# A nanobody against Halanaerobium CheW

The starting design was a 118-residue nanobody modeled against CheW, a chemotaxis coupling protein from Halanaerobium, which it met with all three CDR loops and part of its framework.

Target sequence: MATTQERLDLDDAKNQNGKKHGQTQYIVFNIGEEEYGIEIEYTREIIKSAQITNVPNTDEHVVGVINLRGIIVPVVDLHSRFEIDQDSGSFDEDEQRTITVEVNNMLLGIQVDHIEGIVWLEEDSITPAPDVESNLRQDYLRGVCARDEDHLLILLDLEKTLFTQ

Starting nanobody: EVQLVESGGGLVQPGGSLTLSCAASGFTRSPFEMAWYRQAPGKKRELVAGIQRDGDTGYMDSVKGRFTISRDNAKNSVYLQMNSLRAEDTAVYYCAAYFFSGYIELYWGQGTLVTVSS

The two are predicted to dock like this:
Amino acid sequence: MATTQERLDLDDAKNQNGKKHGQTQYIVFNIGEEEYGIEIEYTREIIKSAQITNVPNTDEHVVGVINLRGIIVPVVDLHSRFEIDQDSGSFDEDEQRTITVEVNNMLLGIQVDHIEGIVWLEEDSITPAPDVESNLRQDYLRGVCARDEDHLLILLDLEKTLFTQ
Amino acid sequence: EVQLVESGGGLVQPGGSLTLSCAASGFTRSPFEMAWYRQAPGKKRELVAGIQRDGDTGYMDSVKGRFTISRDNAKNSVYLQMNSLRAEDTAVYYCAAYFFSGYIELYWGQGTLVTVSS
Repeated sequence: MATTQERLDLDDAKNQNGKKHGQTQYIVFNIGEEEYGIEIEYTREIIKSAQITNVPNTDEHVVGVINLRGIIVPVVDLHSRFEIDQDSGSFDEDEQRTITVEVNNMLLGIQVDHIEGIVWLEEDSITPAPDVESNLRQDYLRGVCARDEDHLLILLDLEKTLFTQ
Repeated sequence: EVQLVESGGGLVQPGGSLTLSCAASGFTRSPFEMAWYRQAPGKKRELVAGIQRDGDTGYMDSVKGRFTISRDNAKNSVYLQMNSLRAEDTAVYYCAAYFFSGYIELYWGQGTLVTVSS
């Protein structure tokens, strides 16, 4: 059962199984109806979004802050950046999670609608993204991977997604 | 154009105090947060303390009660008061500032060395 705070142990996960050449672990999550993935190497913790403290500001991309072991960490929401309607998803509010990540020596939270899980992907199974009929810019994409015939997993280039204008 | 210049580092004995300063210039608007990071030799850079535009602060656990971050918006400056210093506080300390504009703008200073040695 999920707790108020969950922590990933990336070093132990890598060391417990033999090496997997050509495979990378991704955390898979939803924003709206679409599935996205980021490399698990960037992730630190997964927490319930109810721990977010709203802060007064005019920047609609910042949901609020969390206290991560004594440090105030900003939490961003990607719905508007991806031009996804907040009402388009089918997940309950209590399924929301915040994934904390470290990119460019900056610790951030990313609020997501739902977390599907962690998967291993063959690098050869990742294809360069075609022009997707969405508002997502191509430079945000590392690529895409078909989960099955009906599900496309969009793999984000996290640095470009968060730091590119 | 945005520049962050740290000062105040030096050699200090355990139990001593230092104040680090960071002067910021070239901002066209107020950053969302300013922060102090540190990097000890052979270790990853880690977040030490942060202070938001509205004055809210946060600290890593090992420095709570010993370090105080503060901000002077009129001078575009941020400070780190470090008390009760320990050998493990030895590191290069970096000032950082970041903005949200639909994406993240992150700026770093050059660093100032703090050595805590008996």

Numbering runs sequentially along each chain, without an antibody scheme. F32 of CDR1 and F100 of CDR3 shared a hydrophobic patch around the target's V62 and P74. Further along CDR3, I104 nestled among the target's M106, L108, L162 and F163. In CDR2, Q52 rested against the target's I72, and Y59 formed a main-chain hydrogen bond with the target's G70.

All structures and binding effects described here were computed, and none was tested by experiment. Each candidate carried one or more swaps and was compared with the incumbent, the best design up to that point.

## CDR3 and the target's C-terminal end

Following Y98L, G102S and Y103P, the first candidate was predicted to bind more weakly. In the starting design, Y98 had leaned on the target's P74 and M106, the G102 backbone had hydrogen-bonded to the target's R81, and Y103 had lain along the target's tail from F163 to Q165. The candidate could not be placed reliably on CheW, so its contacts could not show which swap was responsible.

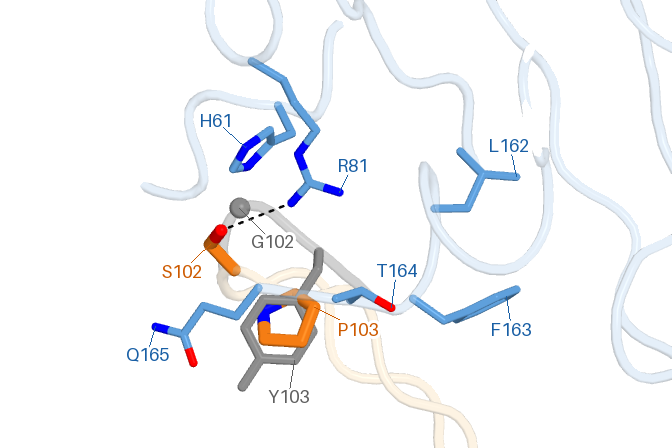
Y103P and G102S are shown with old side chains in gray, new ones in orange, and target residues, including R81, F163 and Q165, in blue. Dashes in these pictures mark polar contacts in a single prediction; a bond that most other predictions lack is treated as absent in the text.

For F100N, Y103E and I104L together, the computed verdict was weaker binding than the incumbent's. F100 had covered the target's V62, P74 and V76, while Y103 and I104 had held its C-terminal end. Trading two aromatic rings for polar groups plausibly cost hydrophobic burial, although no dependable model of the complex emerged to confirm it.

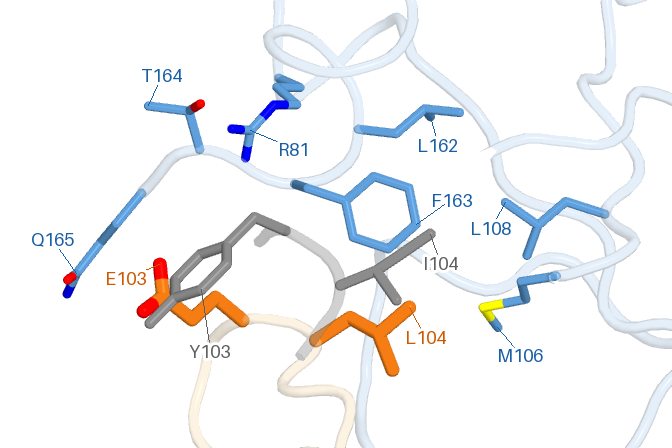
I104L and Y103E, laid onto the earlier design's pose, appear beside the target's M106, L108 and L162 to Q165.

With E33V, G58N and I104M, the complex was predicted to be less stable, and the starting design remained the incumbent. E33 and G58 had only grazed the surface around the target's I72, whereas I104 had combined nonpolar packing with a main-chain hydrogen bond to the target's L162. The new binding geometry was again uncertain, and the three effects could not be separated.

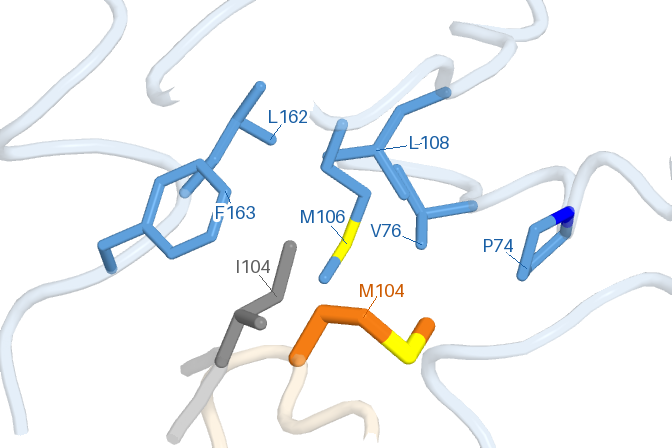
I104M is shown among the target's M106, L108, L162 and F163.

## CDR2 and the surface around the target's I72

According to the prediction, Q52L made the nanobody far better at holding the target. Glutamine had lain against the target's I72, and leucine kept that contact while reaching the target's V65 as well. A nonpolar side chain probably suited these aliphatic neighbors better than an amide, which is costly to remove from water. The gain came even though the binder's Y37 and Y103 lost hydrogen bonds and its K44 approached the like-charged R44 of the target. This candidate became the incumbent.

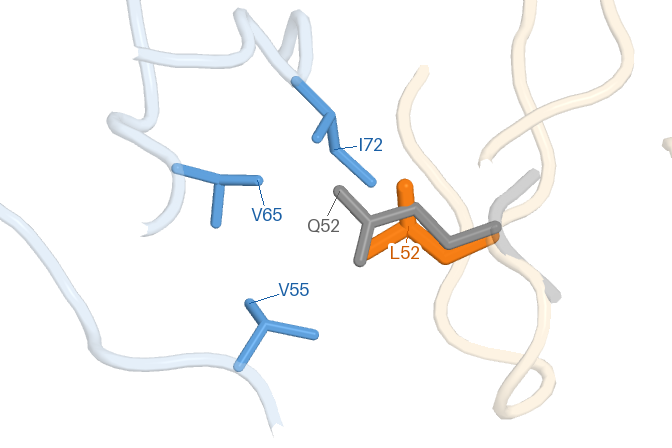
Q52L is shown with the target's V55, V65 and I72.

Per the model, D56R probably raised affinity. The aspartate had scarcely reached the target's I72, but arginine hydrogen-bonded to the target's T53 and to the backbone of its N54. Arginine's length and hydrogen-bond donors seem to have recruited the polar rim beside the hydrophobic patch. D56R was carried forward with Q52L.

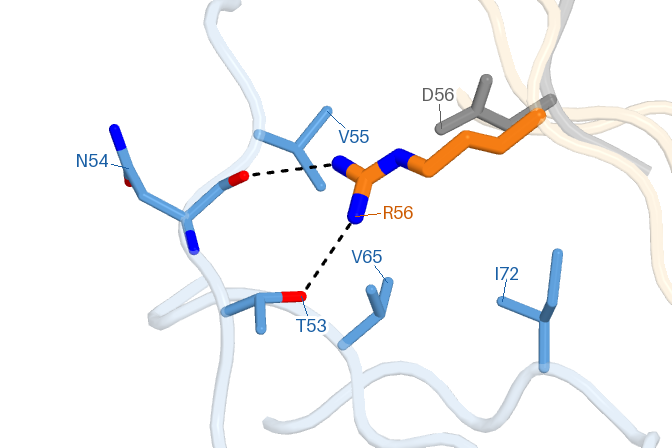
D56R appears near the target's T53, N54 and I72.

## CDR3 and CDR1 across the binding face

After G102S, the nanobody was expected to bind more weakly, and the swap was dropped. Serine preserved the backbone hydrogen bond to the target's R81, so the contacts did not explain the loss. Glycine may have allowed a loop shape or a close approach that even a small side chain hindered. The same swap may therefore have burdened the first candidate.

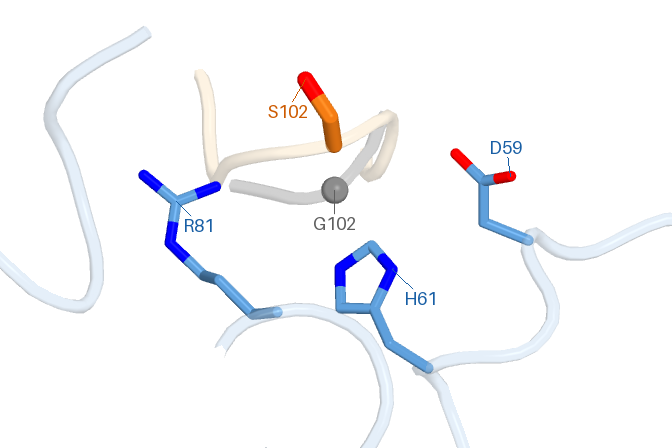
G102S is shown beside the target's D59, H61 and R81.

The computed call on F32S was weakened binding relative to the incumbent. The phenyl ring had spanned the target's V55, V62, V65 and P74, while serine made a hydrogen bond to the target's E60 instead. That polar contact apparently could not repay the loss of a broad hydrophobic one.

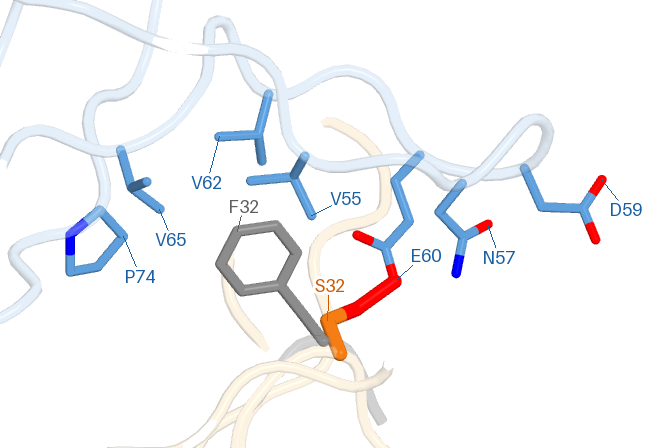
F32S is shown with the target's V55, E60, V62, V65 and P74.

Following Y103G, the modeled complex was about as stable as before, and the incumbent stayed. Tyrosine had rested along the target's F163, T164 and Q165, whereas glycine merely brushed its H61, R81, L162 and T164. The ring seemed to contribute little on balance, a reminder that a visible contact need not be an important one.

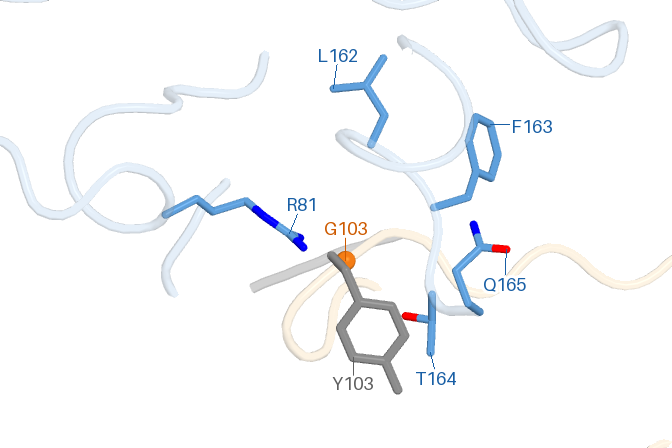
Y103G appears beside the target's R81 and L162 to Q165.

## The flanks of CDR2 and the neighboring loops

In the prediction, T57F left the nanobody far worse at holding the target. Both threonine and phenylalanine made only glancing contact with the target's I72, so the ring gained no real packing, and the binder's R56 lost its hydrogen bond to the target's T53. The added bulk may have disturbed CDR2, although the contacts only partly accounted for so large a decline.

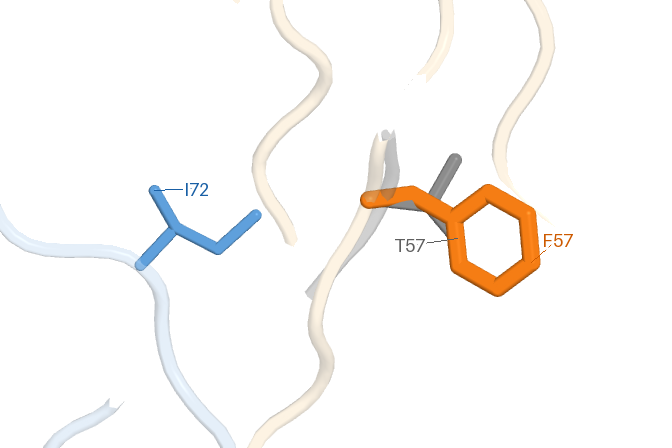
T57F is shown near the target's I72.

F32Q, R53N and G58K together probably lowered affinity sharply, by the model's estimate. They removed the ring covering the target's valine-rich patch, took away R53's salt bridge to the target's D59, and placed a long, charged side chain where glycine had skirted the target's G70 and I72. No trustworthy arrangement of the complex was found. A cost from F32Q would agree with F32S, but this candidate did not isolate it.

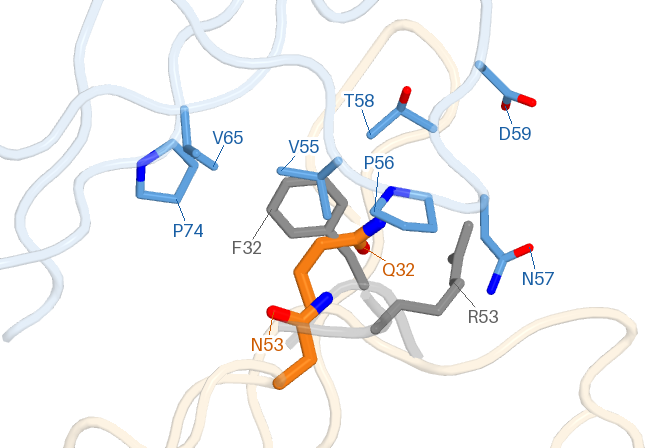
F32Q and R53N are shown with the target's V55 to D59, V65 and P74.

Following L52I, Y59P and I104L, the nanobody was predicted to bind far more weakly. I52 retained contact with the target's V65 and I72. L104 kept the main-chain bond to the target's L162 but no longer reached its L108. P59 lost the main-chain bond to the target's G70. Because proline lacks an amide hydrogen and constrains the backbone, Y59P was a likely culprit, though the other swaps may have contributed.

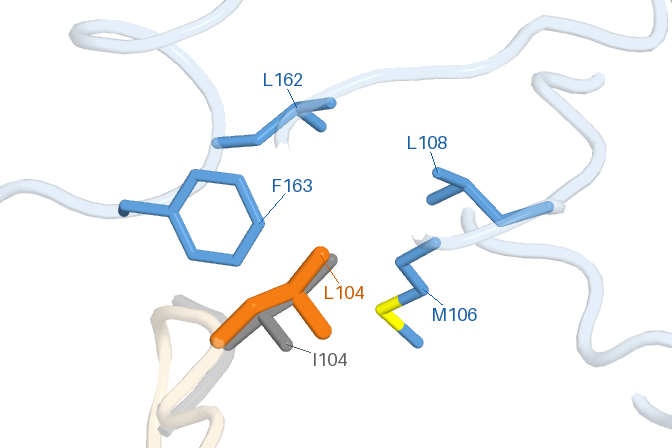
I104L appears among the target's M106, L108, L162 and F163.

For R53N, Y98L and Y103P, the computed verdict was improved binding, and all three entered the incumbent. N53 gave up the salt bridge to the target's D59, which now formed a hydrogen bond with the backbone of the binder's G102. L98 maintained contact with the target's M106, and P103 lay against its R81 as well as its tail. Proline may have steadied CDR3 in a useful shape, but no single swap could be credited. All three had appeared in losing candidates, showing how a combination can hide acceptable changes.

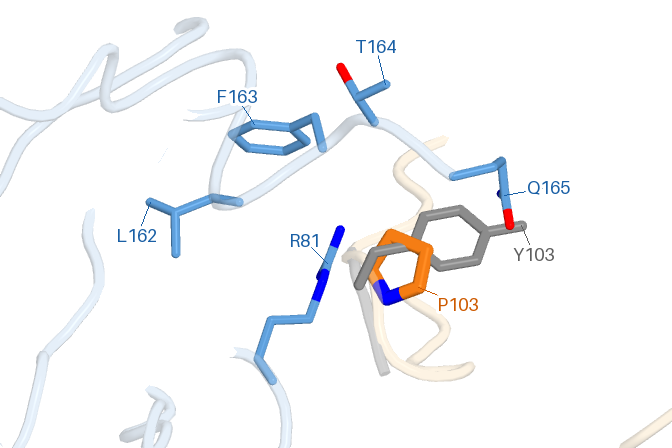
Y103P is shown beside the target's R81, F163, T164 and Q165.

With Y59S, the complex was predicted to be about equally stable, and tyrosine was retained. Serine made the same main-chain hydrogen bond to the target's G70. Together with the earlier proline variant, this suggested that the position needed a suitable backbone more than an aromatic ring.

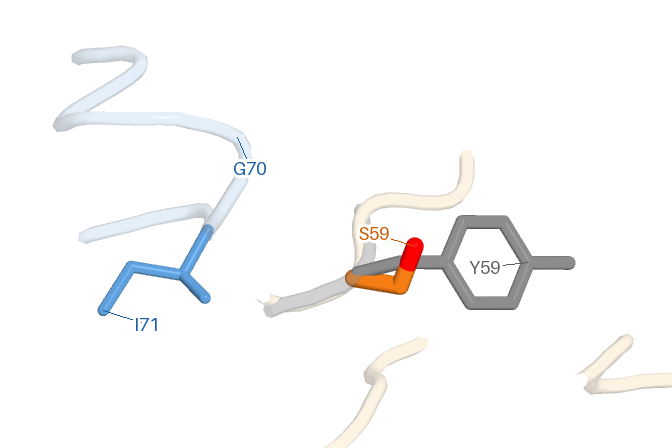
Y59S is shown next to the target's G70 and I71.

According to the prediction, F32H, R56N and P103L made the nanobody worse at holding the target. H32 hydrogen-bonded to the backbone of the target's N57 but let go of its V62, V65 and P74. The shorter N56 lost the bonds to the target's T53 and N54. L103 found new contacts, including a backbone hydrogen bond to the target's T164, while the binder's F100 and G102 lost their holds on the target's V76 and R81, respectively. The losses apparently outweighed the gains.

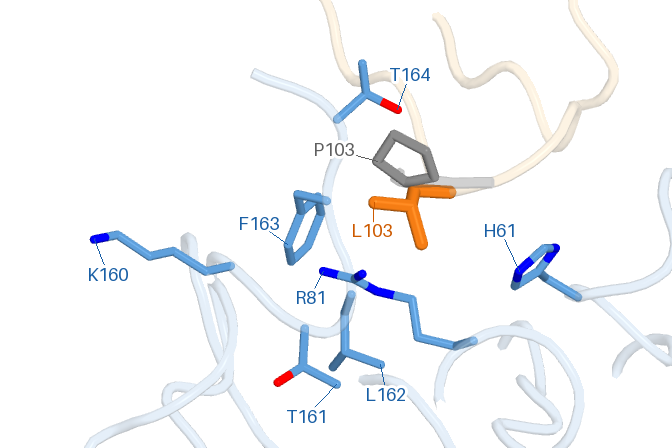
P103L appears with the target's H61, R81 and K160 to T164.

Per the model, G58N alone probably cut affinity severely. Glycine had lightly touched the target's G70 and I72. Asparagine pressed against that isoleucine, but the binder's Y59 lost its bond to the target's G70, and L52 parted from the target's V65. The side chain seems to have wedged CDR2 out of position, and new CDR3 contacts did not compensate. This reading also fitted both earlier losing candidates that had replaced G58.

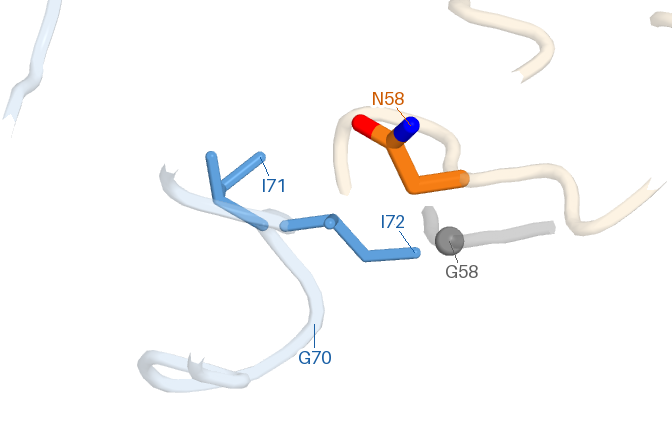
G58N is shown beside the target's G70, I71 and I72.

## The interface as a whole

The best design carried Q52L, R53N, D56R, Y98L and Y103P, and was predicted to bind far better than the starting nanobody.

Final nanobody: EVQLVESGGGLVQPGGSLTLSCAASGFTRSPFEMAWYRQAPGKKRELVAGILNDGRTGYMDSVKGRFTISRDNAKNSVYLQMNSLRAEDTAVYYCAALFFSGPIELYWGQGTLVTVSS

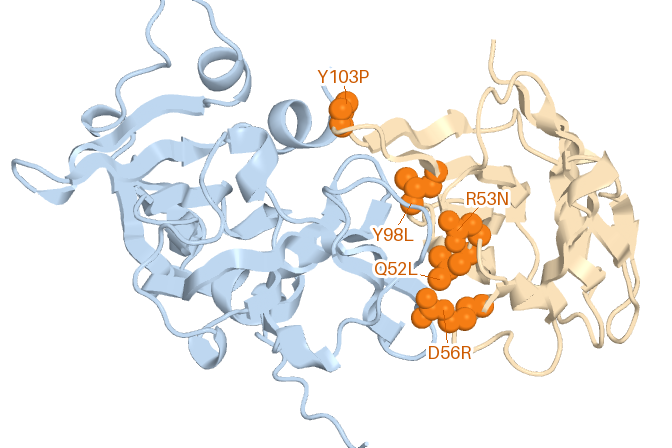
The final complex is shown with CheW in pale blue, the nanobody in pale orange, and side chains that differ from the start as orange spheres.

The predictions favored a binder that covered CheW's nonpolar surfaces and hydrogen-bonded along their edges. That meant phenylalanine at 32 over the valine-rich patch, leucine at 52 against the target's V65 and I72, and a long donor, arginine, at 56 to reach the target's T53 and N54. The binder's F100 and I104 supplied further hydrophobic packing, although neither was swapped alone. Its position 59 appeared to work through the backbone, while 103 did not need an aromatic ring and did well as proline alongside N53 and L98.

The predictions disfavored polar replacements at binder position 32, a bulky ring at 57, probably proline at 59, and side chains in place of the glycines at 58 and 102.